Designing a nanobody against Bacteroidota Dps

An arginine projects from a loop beside the helices that form this site on Dps, a non-specific DNA-binding protein from Bacteroidota. The binder is a nanobody. Nothing here is measured in a lab: structures and effects alike come from computation.

Target sequence: MIMETKEKTFVRLGFNQKDTSELIGQINLLISSYHVHYQKLRNFHWNVTGKDFFDLHEKFEELYDFSKVNIDDLAERVRVFGARPTATLHEYLAASKIAEPEGIPGPDDMVDQILTDFEILLSQMINVLETANDLGDVSTIDLVNSMVKQTEKYYWMFTSWLEEK

Starting nanobody: DVQLVESGGGSVQAGGSLRLSCAASGRPLSDYTMAWFRQAPGKEREFVVAIMASTYVTSYADSVKGRFTISVDNAKDTVYLQMNSLKPEDTAVYYCAANLKGSFPEEDFDYWGLGTQVTVSS

This is the structural model for those sequences.
């Protein structure tokens, strides 16, 4: 029985000699957008005012707590591949497709921006899933699928909030 | 001390392919954000594509997306640009550029090669 040295990844990874650089780049793009989203949620948590304060204050915190966990899981997945996650604020701002808020938005605008962020994050997650599927990377698929379901649920919840005028 | 040397330019018919290379010296390639810019005669230099070499984050100009692919070989300190489905509008001098800032805007690129000519005939 002849085993390829690189095929003996059962000790570490389980990847064949496939190029993972595209997947890593897509995960790092997602990490970078997530950091801008994370800081936006903290901003909105601190600065929301008005009659919806208690519900939005609480929900923005729930979201950035989820974002913190998701960021860590994604960054550690990059480390499993032996690559470097994006890790500086400059890198996050350079790579992110999510924009920082301008000025001091009101609560409806805060929620509109978060919904736009979800659309961007979902698009980036789908790109990761497509590349991970092409590579047979079931662990990345499992990780990111859970993030998609989580994000879709919050999308429905915040869309429902906007309908209650 | 950083030098960037482009190679692989030439002439090709529309629909053809070329692969450009840029060899970096002075520091490991993994420290850089690397980019390709191009300048056609009588036009301003324009962004084509960039990659953060250690994180593999990429950014493509809309005009080349789906046709061009940037890649890196950190062991050889070389960045590549695979150009497929070339059009006469792709005719330009292509420049390799680098920065240590993790940045994509042209003004943040501190190191530039001398360029390599790509000519696409109809």
């Amino acid at each position: 029985m002849i085993m390829e040295t690189k095929e003996k990844t059962f000790v570490r990874l389980g990847f064949n000699q496939k190029d993972t650089s595209e997947l890593i780049g897509q995960i790092n793009l997602l990490i970078s957008s997530y950091h801008v989203h994370y800081q936006k949620l903290r901003n909105f948590h601190w600065n929301v005012t008005g009659k919806d304060f208690f519900d939005l204050h609480e929900k923005f915190e729930e979201l950035y707590d989820f974002s913190k966990v998701n960021i860590d899981d994604l960054a550690e997945r990059v480390r499993v591949f032996g690559a470097r996650p994006t890790a500086t604020l400059h890198e996050y701002l350079a790579a992110s497709k999510i924009a920082e808020p301008e000025g001091i938005p009101g609560p409806d605008d805060m929620v509109d921006q978060i919904l736009t962020d979800f659309e961007i994050l979902l698009s980036q997650m789908i790109n990761v899933l497509e590349t991970a599927n092409d590579l047979g990377d079931v662990s990345t698929i499992d990780l990111v699928n859970s993030m998609v379901k989580q994000t879709e649920k919050y999308y429905w919840m915040f869309t429902s909030w906007l309908e209650e005028k | 001390d950083v030098q960037l040397v482009e190679s692989g330019g030439g002439s090709v018919q529309a629909g053809g392919s070329l692969r450009l290379s840029c060899a970096a010296s002075g520091r490991p390639l993994s420290d850089y954000t690397m980019a390709w810019f191009r300048q056609a005669p009588g036009k301003e230099r324009e962004f084509v594509v960039a990659i953060m070499a250690s994180t593999y984050v990429t950014s493509y100009a809309d005009s080349v997306k789906g046709r061009f692919t940037i890649s890196v070989d950190n062991a050889k300190d070389t960045v590549y640009l695979q150009m497929n489905s070339l059009k006469p509008e792709d005719t330009a001098v292509y420049y390799c550029a680098a920065n240590l800032k993790g940045s994509f805007p042209e003004e943040d690129f501190d190191y530039w090669g001398l360029g390599t000519q790509v000519t696409v005939s109809s």

Numbering is sequential along each chain. Initially, the nanobody's CDR2 loop sets Thr55 against the target's Asn28, Arg84 and Thr86, Tyr56 against Ser21 and Ile24, and Val57 against Asn28. In CDR3, Phe104 rests on the target's Ala94. Each round alters the nanobody and compares it with the baseline, the best design so far.

Round 1. What does Ser54→Asp + Tyr56→Phe do in CDR2? Prediction: The pair destabilizes the complex, so the baseline stays. Ser54 grazes the target's Arg84, and Tyr56 lies against its helical Ser21 and Ile24. The variant adds a negative charge and removes a hydroxyl, but has no reliable pose to show which matters.

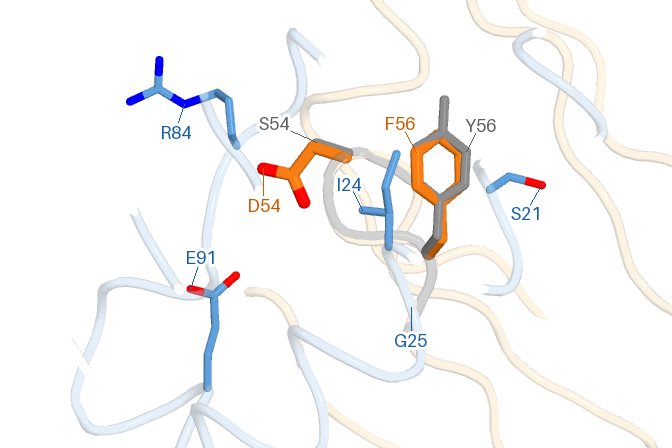
Tyr56→Phe and Ser54→Asp with target Ser21, Ile24, Arg84 and Glu91; old side chains are gray, new ones orange and target residues blue. Dashes in these pictures mark polar contacts in a single prediction; the text counts only contacts that most of the models share.

Round 2. How does Gly102→Ser + Phe104→Tyr fare in CDR3? Prediction: Stability is essentially unchanged, and neither substitution is kept. Ser102 makes a backbone hydrogen bond to the target's His90, which glycine only brushes. Tyr104 loses phenylalanine's close fit on the target's Ala94, so gain and loss may cancel.

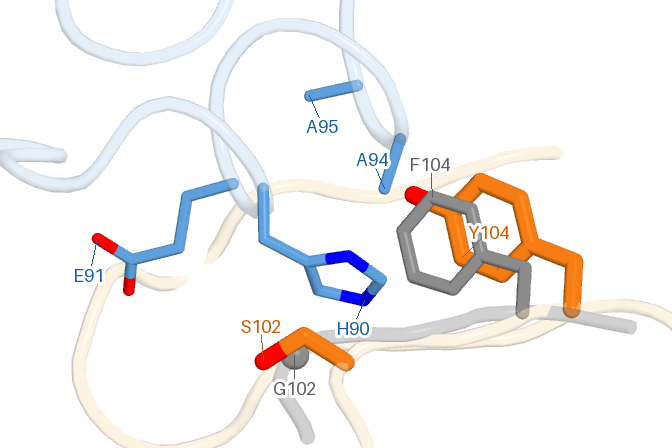
Gly102→Ser and Phe104→Tyr with target His90, Glu91, Ala94 and Ala95.

Round 3. What follows from Thr55→Tyr + Gly102→Arg? Prediction: Together they stabilize the complex and enter the baseline. Tyr55 keeps the backbone hydrogen bond to the target's Asn28, lies along its Arg84, Pro85 and Thr86, and reaches Glu91 with a hydrogen bond. Arg102 forms a salt bridge with that same glutamate and a backbone hydrogen bond to the target's His90. Both longer side chains suit an exposed acid, though their contributions cannot be separated.

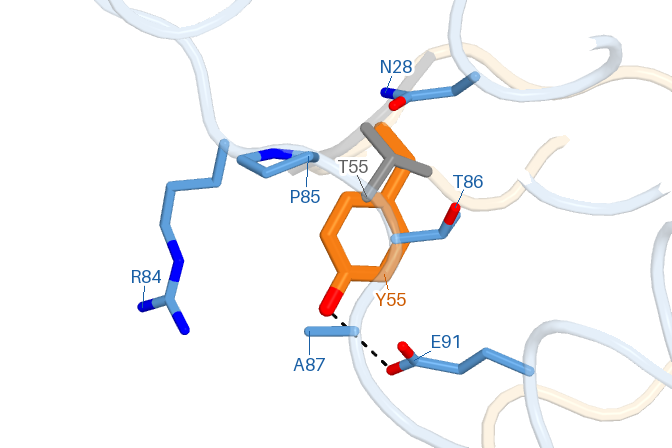
Thr55→Tyr with target Asn28, Arg84, Pro85, Thr86 and Glu91.

Round 4. What about Met34→Ile + Phe104→Tyr? Prediction: The complex is destabilized, and both are dropped. Position 34, in CDR1, has no lasting target contact either way. Tyr104 sits on the target's Ala94 as phenylalanine does, and the nanobody's Ser59 gains a hydrogen bond to the target's Lys97. These contacts do not explain the decline.

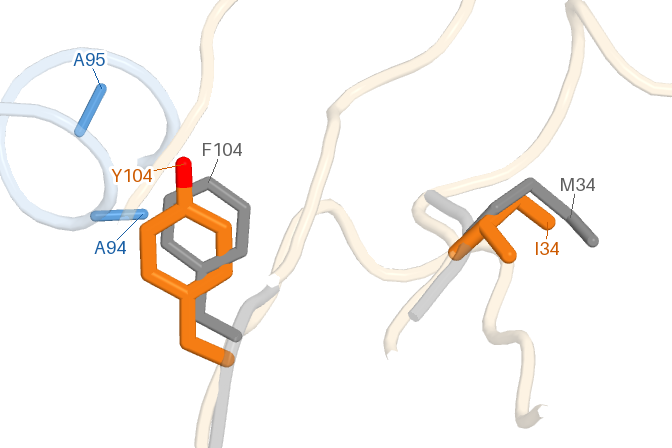
Phe104→Tyr and Met34→Ile with target Ala94 and Ala95.

Round 5. What is the effect of Ser54→Asp + Pro105→Glu? Prediction: This pair stabilizes the complex and is carried forward. Asp54 forms a salt bridge with the target's Arg84, where serine has no steady contact. Position 105, in CDR3, stays off the target. The bridge is the likelier cause, perhaps also offsetting the nanobody's Arg102, now close to the like-charged Arg84. This hints that Phe56 is the liability in round 1.

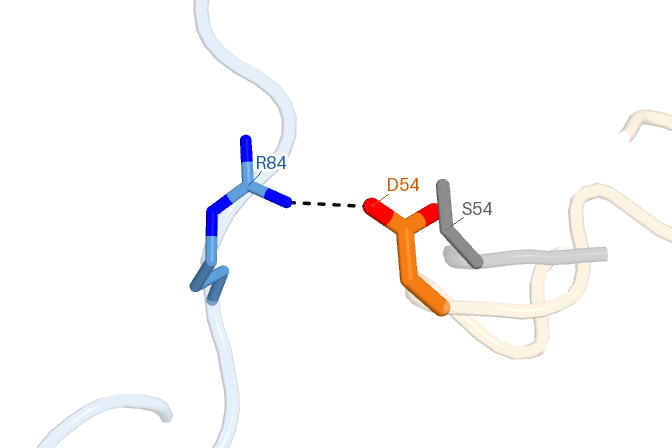
Ser54→Asp with target Arg84.

Round 6. How does the complex respond to Asp54→Val + Lys101→Thr? Prediction: It is strongly destabilized, and the baseline holds. Valine cannot replace Asp54's salt bridge to the target's Arg84. Threonine shortens Lys101, a CDR3 residue with a backbone hydrogen bond to the target's His90. No dependable pose emerges, and either could be responsible.

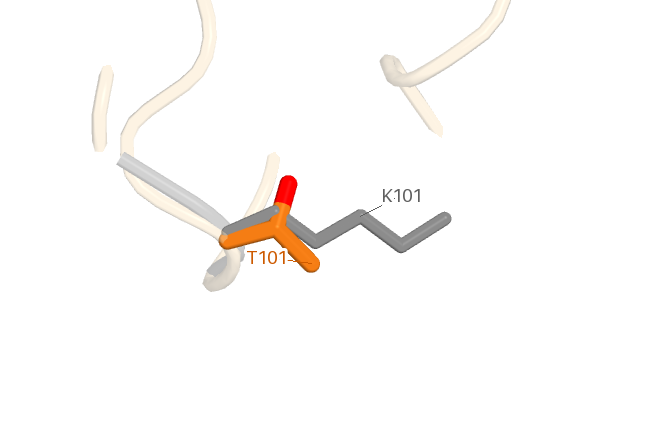
Lys101→Thr, overlaid on the earlier design's pose, with no target residue near enough to draw.

Round 7. What comes of Tyr55→Arg + Val57→Thr? Prediction: They destabilize the complex severely and are discarded. The pose is uncertain, but arginine would replace a well-seated ring with a positive charge beside the target's Arg84. Threonine puts a hydroxyl in place of a methyl where Val57 meets the target's Asn28.

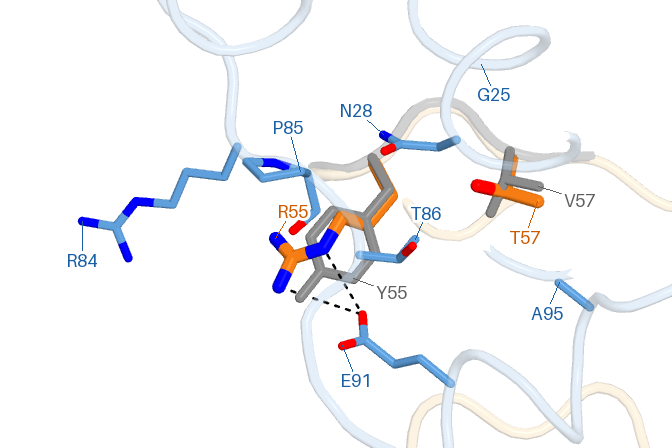
Tyr55→Arg and Val57→Thr with target Asn28, Arg84, Pro85, Thr86 and Glu91.

Round 8. What happens with Tyr55→His + Tyr56→Ser? Prediction: A large destabilization rules the pair out. No convincing pose remains. Histidine probably falls short of Tyr55's reach to the target's Glu91, while serine offers little to cover its Ser21 and Ile24.

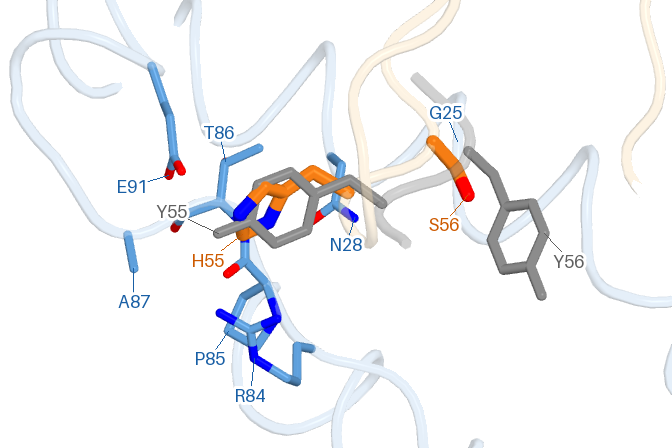
Tyr55→His and Tyr56→Ser, overlaid on the earlier pose, with target Asn28, Arg84, Thr86 and Glu91.

Round 9. Where does Tyr56→Trp + Phe104→Val lead? Prediction: The complex is greatly destabilized, leaving the baseline in place. Tryptophan enlarges the ring at the target's Ser21 and Ile24, while valine removes the ring on its Ala94. Either could spoil the fit, but the pose is too uncertain to tell.

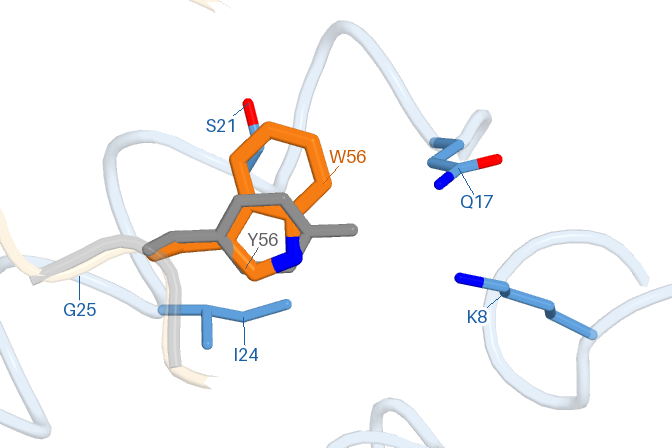
Tyr56→Trp, overlaid on the earlier pose, with target Gln17, Ser21, Ile24 and Gly25.

Round 10. And Tyr55→Gly + Tyr56→Trp? Prediction: These sharply destabilize the complex and are set aside. Glycine removes the side chain spanning the target's loop from Arg84 to Thr86 and may loosen CDR2. With tryptophan beside it, no trustworthy pose forms.

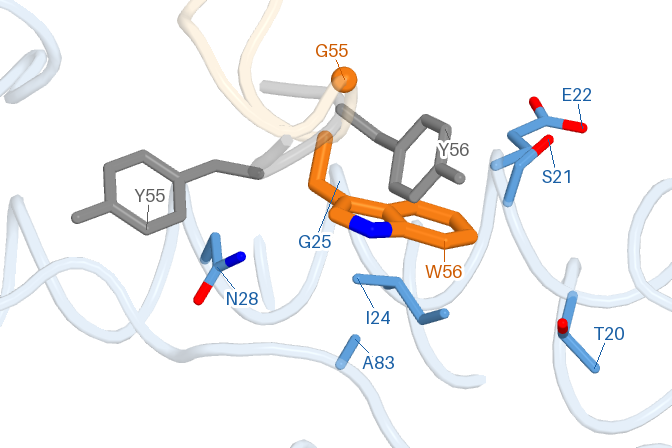
Tyr55→Gly and Tyr56→Trp, overlaid on the earlier pose, with target Ser21, Ile24, Gly25 and Asn28.

Round 11. How does Val57→Thr + Lys101→His compare? Prediction: It heavily destabilizes the complex and is not kept. The original residues contact the target's Asn28 and His90, respectively; the variant has no reliable pose. Thr57 now appears in two large losses, suggesting a preference for nonpolar valine, although position 101 also changes in both this round and round 6.

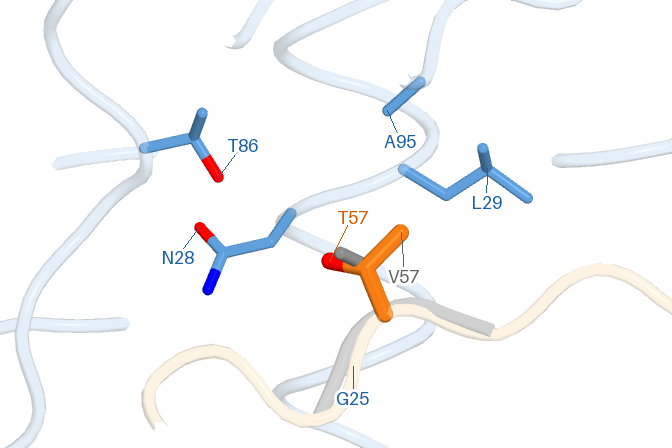
Val57→Thr with target Gly25, Asn28, Leu29, Thr86 and Ala95.

Round 12. What does Arg102→Asn + Phe104→Tyr bring? Prediction: The pair destabilizes the complex, so the baseline stands. Asn102 retains the backbone hydrogen bond to the target's His90 and removes the like-charge encounter with Arg84, but trades the Glu91 salt bridge for a hydrogen bond. Tyr104 only skims the target's Ala94 and Ala95. Both weakened contacts may contribute.

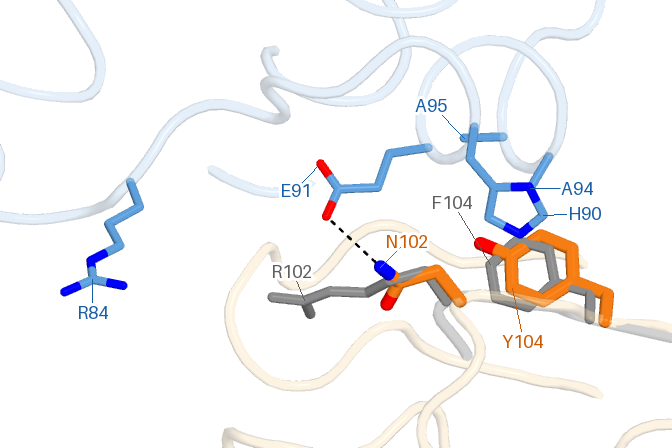
Arg102→Asn and Phe104→Tyr with target Arg84, His90, Glu91, Ala94 and Ala95.

Round 13. What results from Asp54→Ala + Tyr56→Lys? Prediction: The complex is markedly destabilized, and both are rejected. Alanine cannot pair with the target's Arg84, and lysine brings a flexible, charged chain to its nonpolar Ile24. Without a dependable pose, both explanations remain inferences.

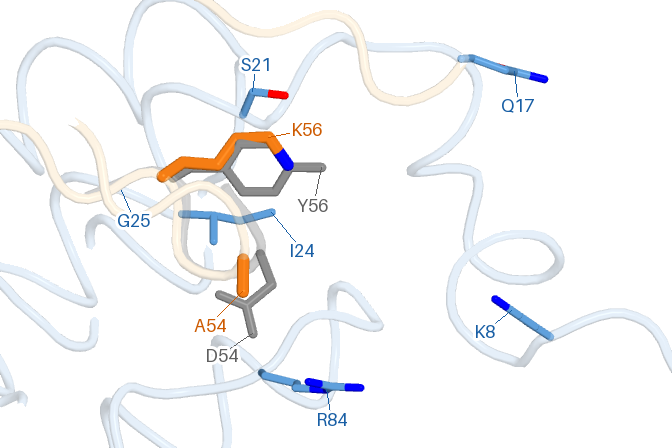
Tyr56→Lys and Asp54→Ala with target Ser21, Ile24, Gly25 and Arg84.

Round 14. How do Tyr56→Met + Phe104→Asn behave? Prediction: They strongly destabilize the complex and go no further. The rings resting on the target's Ile24 and Ala94 both disappear, and the pose becomes uncertain. Methionine is nonpolar but lacks a flat face, while polar asparagine seems a poor partner for alanine.

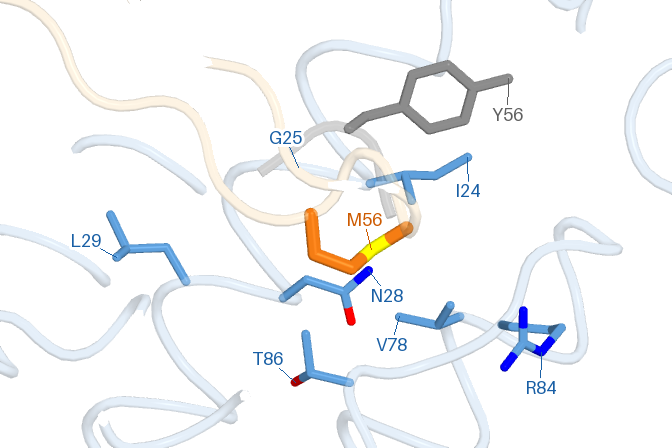
Tyr56→Met, overlaid on the earlier pose, with target Ile24, Gly25, Asn28 and Leu29.

Round 15. What does Tyr55→Thr + Arg102→Gly do? Prediction: Restoring these starting residues greatly destabilizes the complex, so the baseline remains. Thr55 still contacts the target's Asn28, Arg84 and Thr86, but misses Pro85 and Glu91. Gly102 loses the salt bridge and the hydrogen bond to the target's His90. Neither now holds Glu91, which points to that glutamate as an anchor.

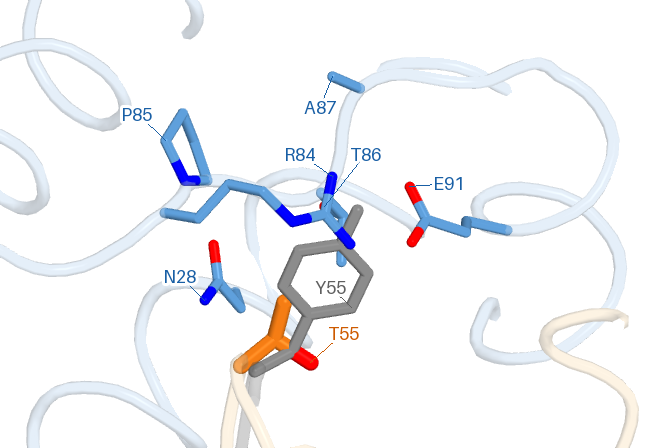
Tyr55→Thr with target Asn28, Arg84, Pro85, Thr86 and Glu91.

Round 16. What about Tyr55→Asn + Phe104→Tyr? Prediction: Destabilization is severe, and neither is retained. No credible pose forms. Asparagine can hydrogen-bond but probably cannot cover the target's loop and reach Glu91. Tyr104 accompanies milder outcomes elsewhere, making position 55 the stronger suspect.

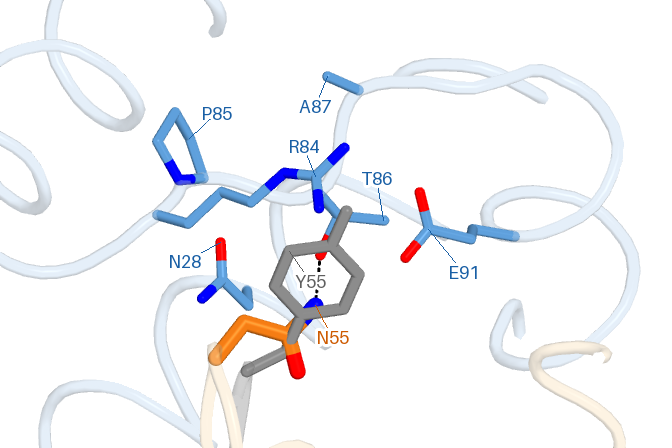
Tyr55→Asn with target Asn28, Arg84, Pro85, Thr86 and Glu91.

Round 17. What follows from Tyr32→Leu + Ser59→Asp? Prediction: The complex is stabilized, and both join the baseline. In CDR2, Asp59 turns serine's glancing contact with the target's loop residue Lys97 into a salt bridge. Position 32, in CDR1, has no steady target contact before or after, so the charge pair probably explains the gain, though it is not tested alone.

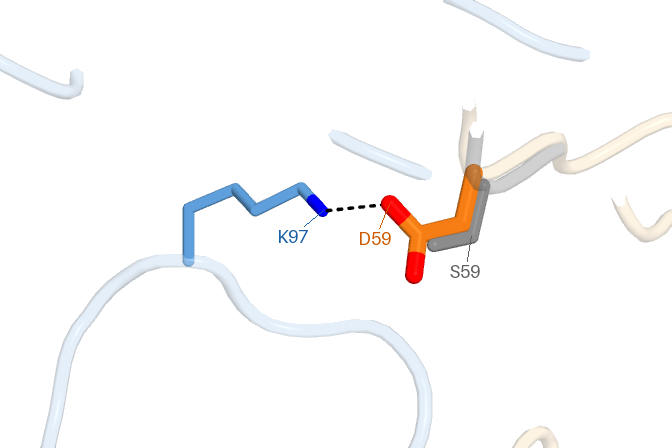
Ser59→Asp with target Lys97.

The best design carries Tyr32→Leu + Ser54→Asp + Thr55→Tyr + Ser59→Asp + Gly102→Arg + Pro105→Glu. Its complex is predicted to be far more stable than the starting one, with a confidently modelled interface.

Final nanobody: DVQLVESGGGSVQAGGSLRLSCAASGRPLSDLTMAWFRQAPGKEREFVVAIMADYYVTDYADSVKGRFTISVDNAKDTVYLQMNSLKPEDTAVYYCAANLKRSFEEEDFDYWGLGTQVTVSS

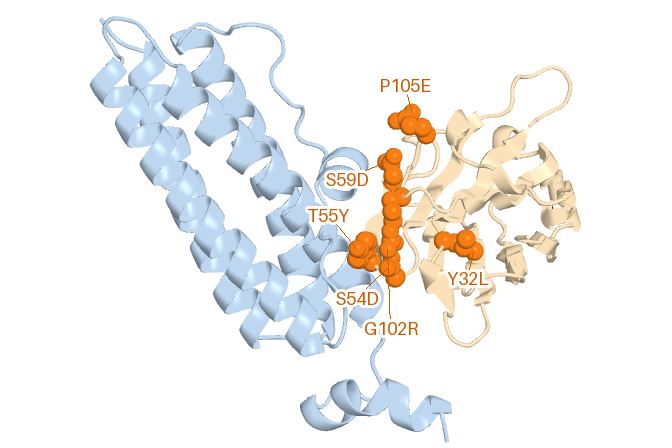
The final complex, with the target pale blue, the nanobody pale orange and side chains that differ from the start as orange spheres.

What does this target want from a binder? The predictions favor complementary charges: Asp54 for the target's Arg84, Asp59 for its Lys97 and Arg102 for its Glu91. They favor tyrosine at 55 to cover the loop and reach Glu91, tyrosine at 56 against the target's Ser21 and Ile24, and valine at 57 against its Asn28. Lys101 and Arg102 supply backbone hydrogen bonds to the target's His90. Phe104 is retained, though it is not among the final design's main contacts.

The predictions discourage shrinking or charging position 55, replacing Tyr56 even with another aromatic, removing the charge at 54 or 102, and changing Val57, Lys101 or Phe104 in the ways tried. Because every round pairs two substitutions, each single-position preference remains an inference.